# Fitting a helical minibinder to the loops of a pyrophosphokinase

A site made largely of loops poses a mixed chemical problem: a binder must cover hydrophobic side chains while accommodating nearby acids, bases and exposed backbone. The target here is 2-amino-4-hydroxy-6-hydroxymethyldihydropteridine pyrophosphokinase from Desulfobacterales, and the binder has 76 residues.

Target sequence: MNPSGGKHIVYIATGSNIGDGLANCRDGIAALGRRESVEVGQCSHFYRSAPVGYADQPWFINAVFRIRTDMSPRLLLKTLKAVESDAGRDLSGIRFGPRVLDFDIIFFNDEIIDTDDLIVPHPRMHQREFVLRPLCDLSPDFIHPVLKKSIRELLEVSVSREHPCVRIPDTQSMVISCV

Starting binder: GPEEITRRGEEALEALRDTKEPRLRMLPRYLRQYLGSAAYYRARAEVSGDAARDMELYYSKIATATELIRIIRRVQ

Backbone model:
Amino acid sequence: MNPSGGKHIVYIATGSNIGDGLANCRDGIAALGRRESVEVGQCSHFYRSAPVGYADQPWFINAVFRIRTDMSPRLLLKTLKAVESDAGRDLSGIRFGPRVLDFDIIFFNDEIIDTDDLIVPHPRMHQREFVLRPLCDLSPDFIHPVLKKSIRELLEVSVSREHPCVRIPDTQSMVISCV
Amino acid sequence: GPEEITRRGEEALEALRDTKEPRLRMLPRYLRQYLGSAAYYRARAEVSGDAARDMELYYSKIATATELIRIIRRVQ
């Protein structure tokens, strides 16, 4: 019997562009990992990326991490939103404004979910270097269940000058703070 | 050309309009995104100080949309 039988493998993108973005993301992942039903696995390198849509805000810190959980997709989404809220999401913000902590479900197993409140795979991940590059740190050969392309292939097509994405040197950023 | 890809895209979207298959419902969503992005960069190139970069992005989105159209036709 697989010891992780019945548990889902979920990839979650995280980002922050207010305050200490690395600390915000690390603290958010740690807070999520304190939940009994969530086992945090590997975290990607961290990246700096240009903001989408609102050009005069700070660059984002971005990463992707993998968890194991027996939560349903909807319960996980609710849990992620609770962690975001506890982190002090900027409630005065304009659309696309600065965010203390953001989580997005990227993949939930190889499932395709299309409901009013949740779309998985994330509907824009395949066009976003700041999601694809961290995903490649974890699982470059994972096959996108809709596009039937590996993450590596999707990154190659999406690598452009549209949204520059720069890896942060990670001697301390990946291992210690995520788990 | 660009107008032919747009036309082929519209035909592919119509072919999948009523599907209930989850993957086939997602493909039109992605195709609309790529075609919309292509139109955006094409329009921006006309007024941009860096038209070459915008056209490069346009061609990238068109190539992806073309591949998506091919995938949609194959699953029909």

All structures and binding outcomes here are computer predictions, not measurements. Each variant is built on the current lead and compared with it, and its substitutions carry forward only if it becomes the lead. Residues belong to the binder unless marked as the target's.

## The charged rim and the helix 2 face

E67→D lowers predicted binding. On helix 3, E67 forms a salt bridge with target K149. Aspartate keeps the charge but is a methylene shorter, so reach may matter in this background, though the variant has no reliable pose to confirm it.

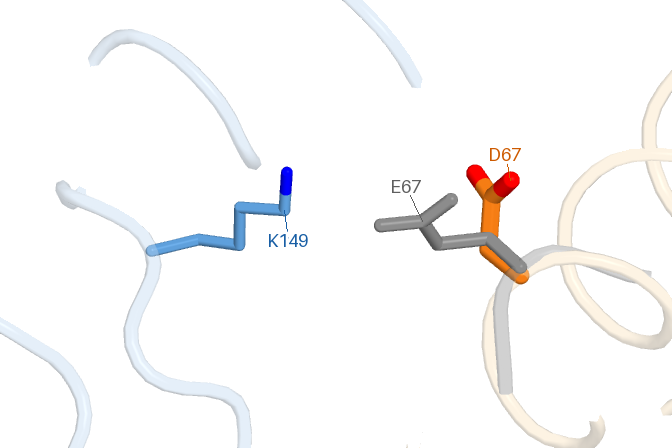
E67→D near target K149, overlaid on the earlier pose, with the old side chain gray, the new one orange and target residues blue. The close-ups each come from a single predicted structure, whose polar contacts are dashed; the description keeps to bonds found in a majority of the models.

The R23→H/Q33→R/Y41→I/E67→Y variant is one to drop, with far weaker predicted binding. On helix 2, R23 and Q33 hydrogen-bond to the backbone of target V146 and P123, respectively, and Y41 bonds to target E162. These residues change along with the acid at 67, and the binder no longer docks convincingly. No single substitution can be blamed.

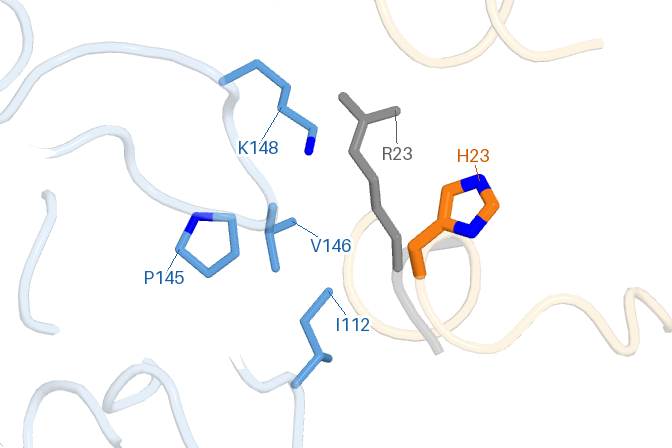
R23→H overlaid on the earlier pose, beside target I112, P145, V146 and K148.

## Around the target's acids

The predicted affinity of L57→I comes out ahead, making this the current lead. Both isomers rest against target E162 from helix 3, and R53 gains a hydrogen bond to that residue's backbone. Isoleucine branches closer to the main chain, which may adjust the local fit in this background.

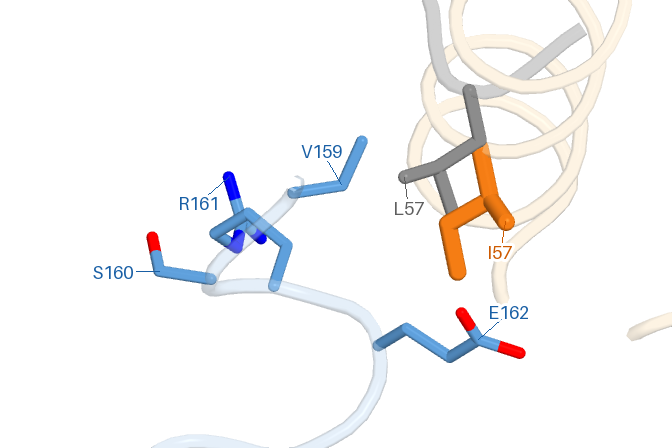
L57→I beside target V159, S160, R161 and E162.

With R29→Q, affinity is expected to fall sharply. R29 on helix 2 forms a salt bridge with target D114, whereas the variant cannot be placed with confidence. Glutamine is shorter and neutral, which suggests that the charge pair is an anchor.

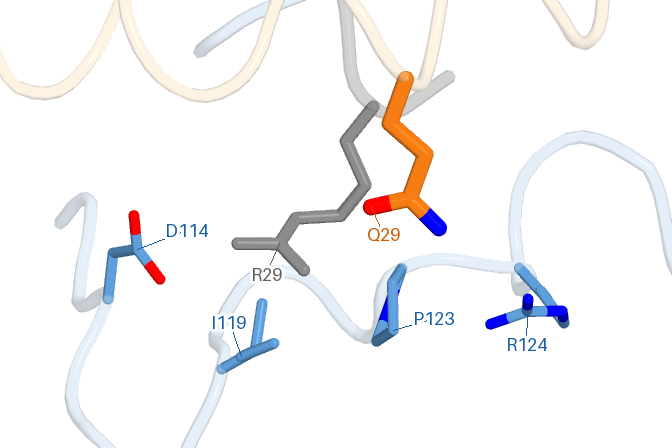
R29→Q with target D114, I119, P123 and R124.

## The margins of helices 2 and 3

As for I71→D, predicted binding is essentially unaffected, so I71 stays. Neither side chain holds a steady target contact from this spot late in helix 3. Gains elsewhere, including a salt bridge from R44 to target E162, may offset losses such as the hydrogen bond from Q33 to target Q127.

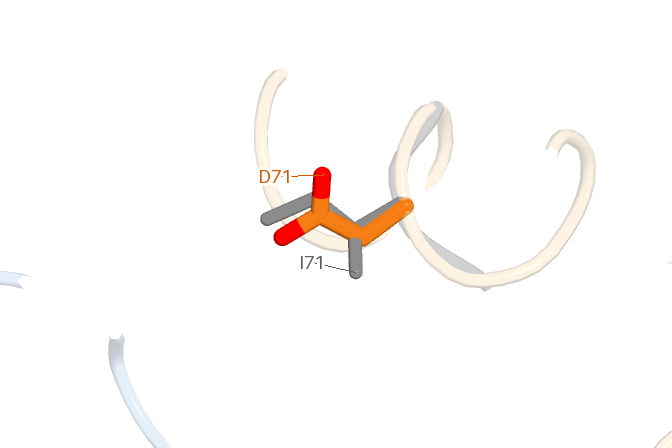
I71→D, with the old binder overlaid on the new pose and no target residue close enough to draw.

T64→S moves predicted binding upward and joins the current lead. This helix 3 residue sheds a methyl group and keeps its hydroxyl, without steadily touching the target in either form. R25 loses its salt bridge to target D114, so the contacts do not explain the gain.

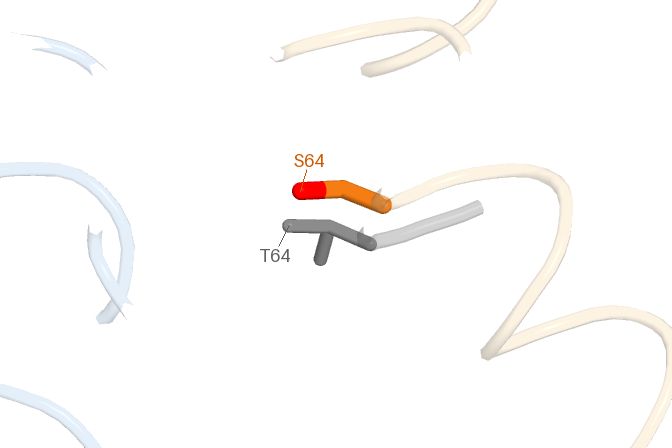
T64→S, with no target residue near enough to show.

The R44→F variant is discarded, as it is predicted to bind far worse. In the lead, R44 on helix 2 lies against target Y54. Phenylalanine could in principle stack on that ring, but no dependable pose emerges. Arginine's charge or flexibility may be needed here.

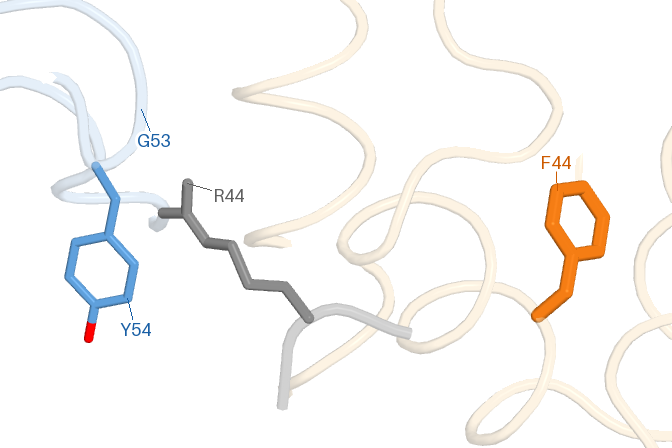
R44→F overlaid on the earlier pose, near target G53 and Y54.

Set against the current lead, I71→Q comes out even in predicted affinity and is not adopted. Where isoleucine has no steady partner, glutamine's amide hydrogen-bonds to the backbone of target L147. Lost packing elsewhere, including Y30 against target P123, may cancel the benefit.

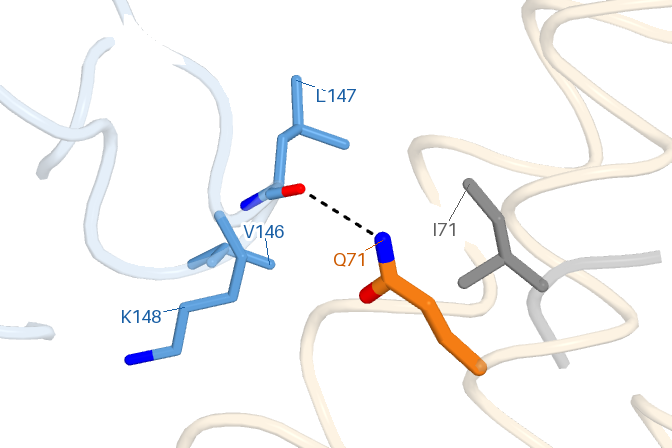
I71→Q beside target V146, L147 and K148.

With Y34→V/Y41→H/R44→Y/S60→D, expected affinity decreases greatly. In the lead, Y34 covers target H126 and Q127, Y41 meets target E162, R44 meets target Y54, and S60 grazes target V159 and S160. The variant's pose is uncertain. Reduced packing and a more negative surface near target E162 are plausible causes, but they cannot be separated.

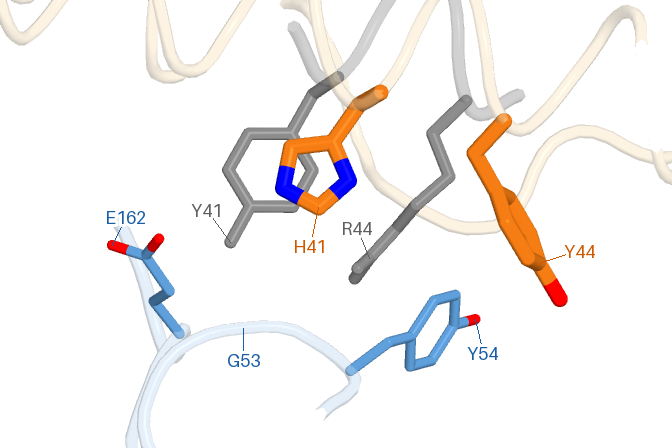
R44→Y and Y41→H overlaid on the earlier pose, with target G53, Y54 and E162.

For P22→K, modelled binding is about the same, and proline stays. Both residues touch target I112 from the start of helix 2, so lysine's methylenes probably stand in for the proline ring.

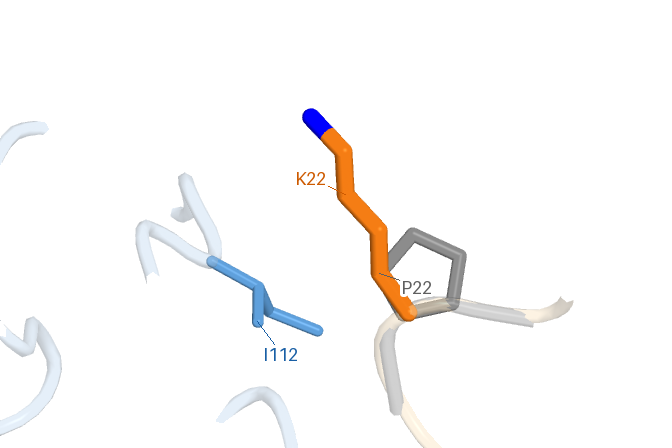
P22→K against target I112.

## Along helix 3 and its neighbors

M55→L moves predicted binding in neither direction and is left out. Neither hydrophobic side chain engages the target steadily from this helix 3 position. Q33 loses its packing against target R124, apparently at little cost.

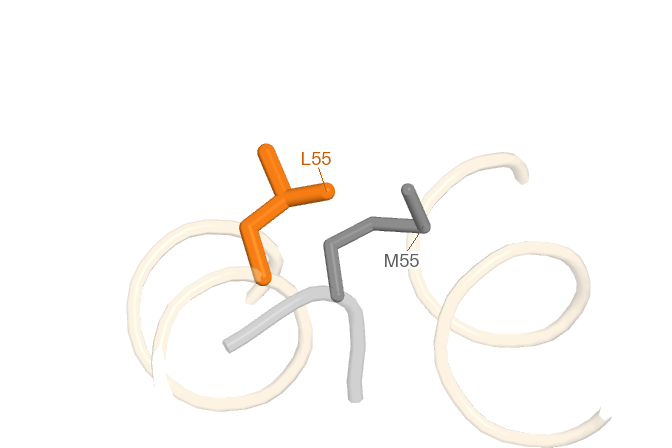
M55→L, with no target residue within drawing distance.

The P22→K/K61→Y/E67→D/I71→Q variant is a keeper: it is predicted to bind better and becomes the current lead. K22 preserves the contact with target I112. Y61 gives up lysine's salt bridge to target E162, but keeps the hydrogen bond to target Q127 and lies against target R161. D67 pairs with target K149, which E67 no longer holds steadily in the preceding lead, and Q71 reaches the backbone of target L147.

Tried alone, K22 and Q71 are neutral, and D67 is harmful in the starting design. That makes Y61 a tempting explanation, but no variant isolates it, so the credit belongs to the combination.

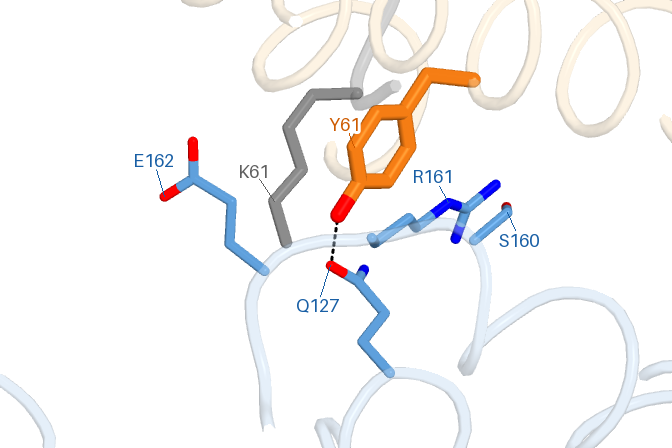
K61→Y among target Q127, S160, R161 and E162.

The computed affinity of the reversion I57→L comes out level, so isoleucine remains. Leucine still touches target E162 but loses target R161, while R53 regains its bond to the backbone of target E162. Isoleucine's earlier advantage seems to depend on its surroundings.

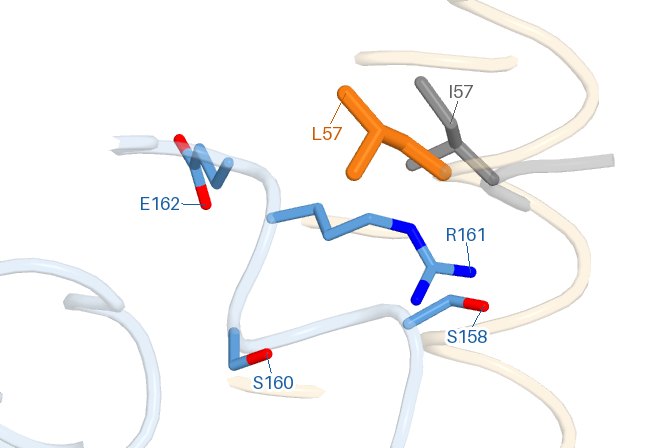
I57→L near target S158, S160, R161 and E162.

With I69→L, affinity is predicted to decrease. Neither residue at this helix 3 position has a lasting target contact, so the interface offers no explanation. The altered branching might disturb the binder's own packing.

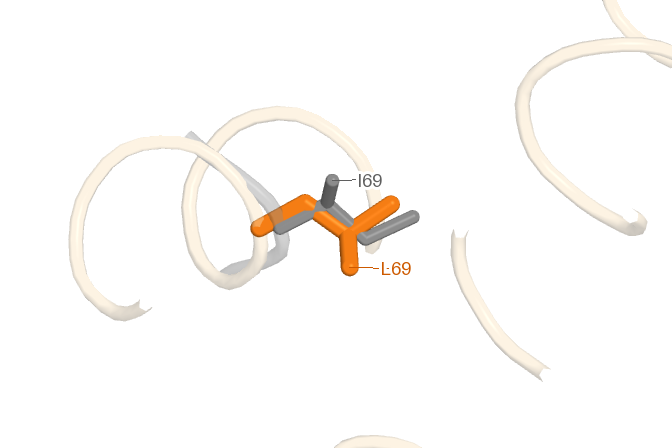
I69→L, with no target residue close enough to appear.

In the case of R29→K/A39→E/I57→L/S60→R, predicted binding suffers badly. K29 still pairs with target D114, position 39 on helix 2 remains without a steady partner, and L57 only brushes target V159. R60 trades serine's hydrogen bonds to target R161 for contacts with target E156 and V157. The binder shifts, and Y61 and S64 also lose target R161. Extra bulk at 60 may contribute, though it is not tested alone.

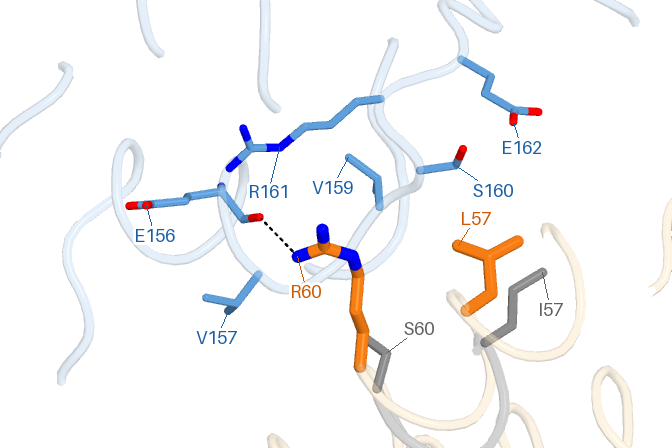
S60→R and I57→L with target E156, V157 and V159 through E162.

## Helices 1 and 2

R23→F/R29→H/D54→I/Y61→A sends predicted binding steeply downward. On helix 3, replacing D54 removes an acid close to target E162, which should ease repulsion. However, the arginines facing target V146 and D114 also go, as does the ring against target R161. No trustworthy pose remains to show which loss matters most.

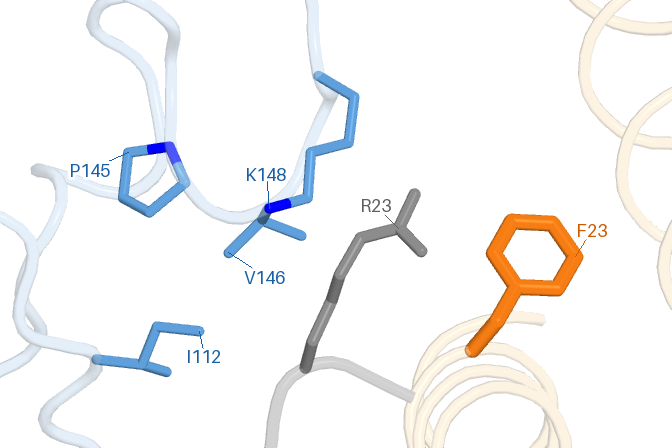
R23→F overlaid on the earlier pose, with target I112, P145, V146 and K148.

The E14→R variant is dropped for much weaker predicted binding. Neither residue makes steady target contact from helix 1, and new packing of Y61 against target Q127 does not account for the decline. The charge reversal may upset the binder's internal electrostatics.

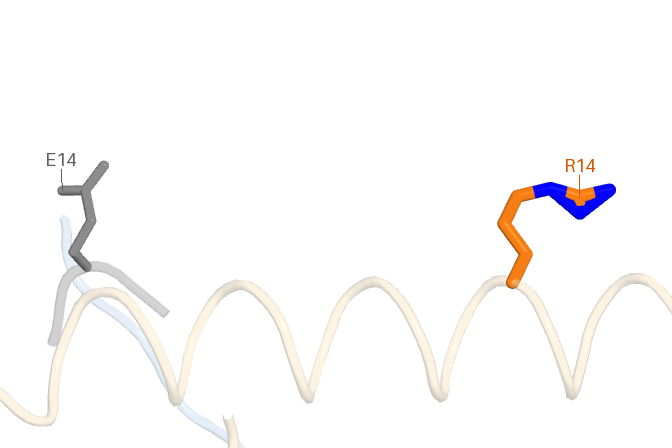
E14→R, with the old binder overlaid on the new pose and no target residue near enough to draw.

The predicted affinity of R23→Q/R29→K/Q33→R/R44→F comes out far behind. In the lead, R23 and Q33 bond to target backbone, while R29 and R44 pair with target D114 and E162, respectively. The variant finds no convincing placement. R44→F is damaging alone in an earlier lead, but the other substitutions may add to the loss.

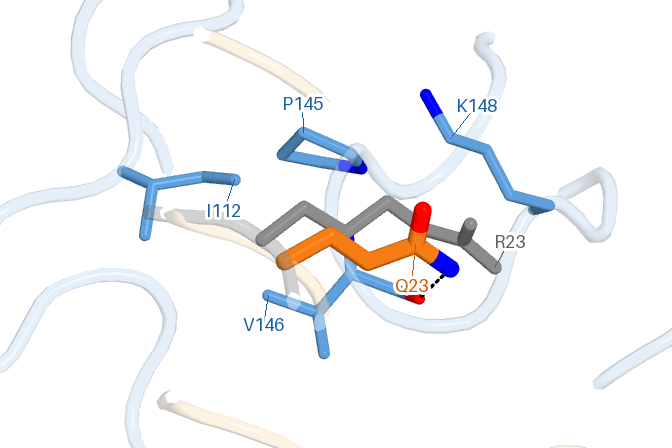
R23→Q beside target I112, P145, V146 and K148.

## The whole interface

The best design carries P22→K/L57→I/K61→Y/T64→S/E67→D/I71→Q. It is predicted to bind far better than the start, and its interface is modelled with confidence.

Final binder: GPEEITRRGEEALEALRDTKEKRLRMLPRYLRQYLGSAAYYRARAEVSGDAARDMEIYYSYIASATDLIRQIRRVQ

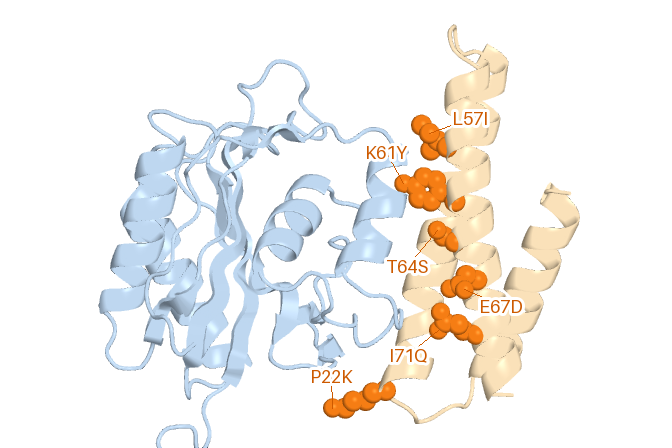
The final complex, with the target pale blue, the binder pale orange and side chains that differ from the start as orange spheres.

On helix 2, the predictions favor arginines at 29 and 44, facing target D114 and E162. Every lead also keeps M26, L27 and Y30 over target V146, tyrosines at 34 and 41, and the hydrogen-bond donors R23 and Q33 against target backbone, although none of these is tested alone.

On helix 3, the favored arrangement surrounds target R161 with hydrophobic I57, aromatic Y61 and small hydroxyl side chains at 60 and 64. An acid at 67 meets target K149, and an amide at 71 meets the backbone of target L147, though that bond alone brings no gain. Positions 22, 55 and 71 tolerate the substitutions tried.

The predictions argue against neutralizing R29, putting an aromatic ring at 44, or replacing several polar contacts on helix 2 at once. They also favor keeping E14 and I69, even though neither steadily touches the target.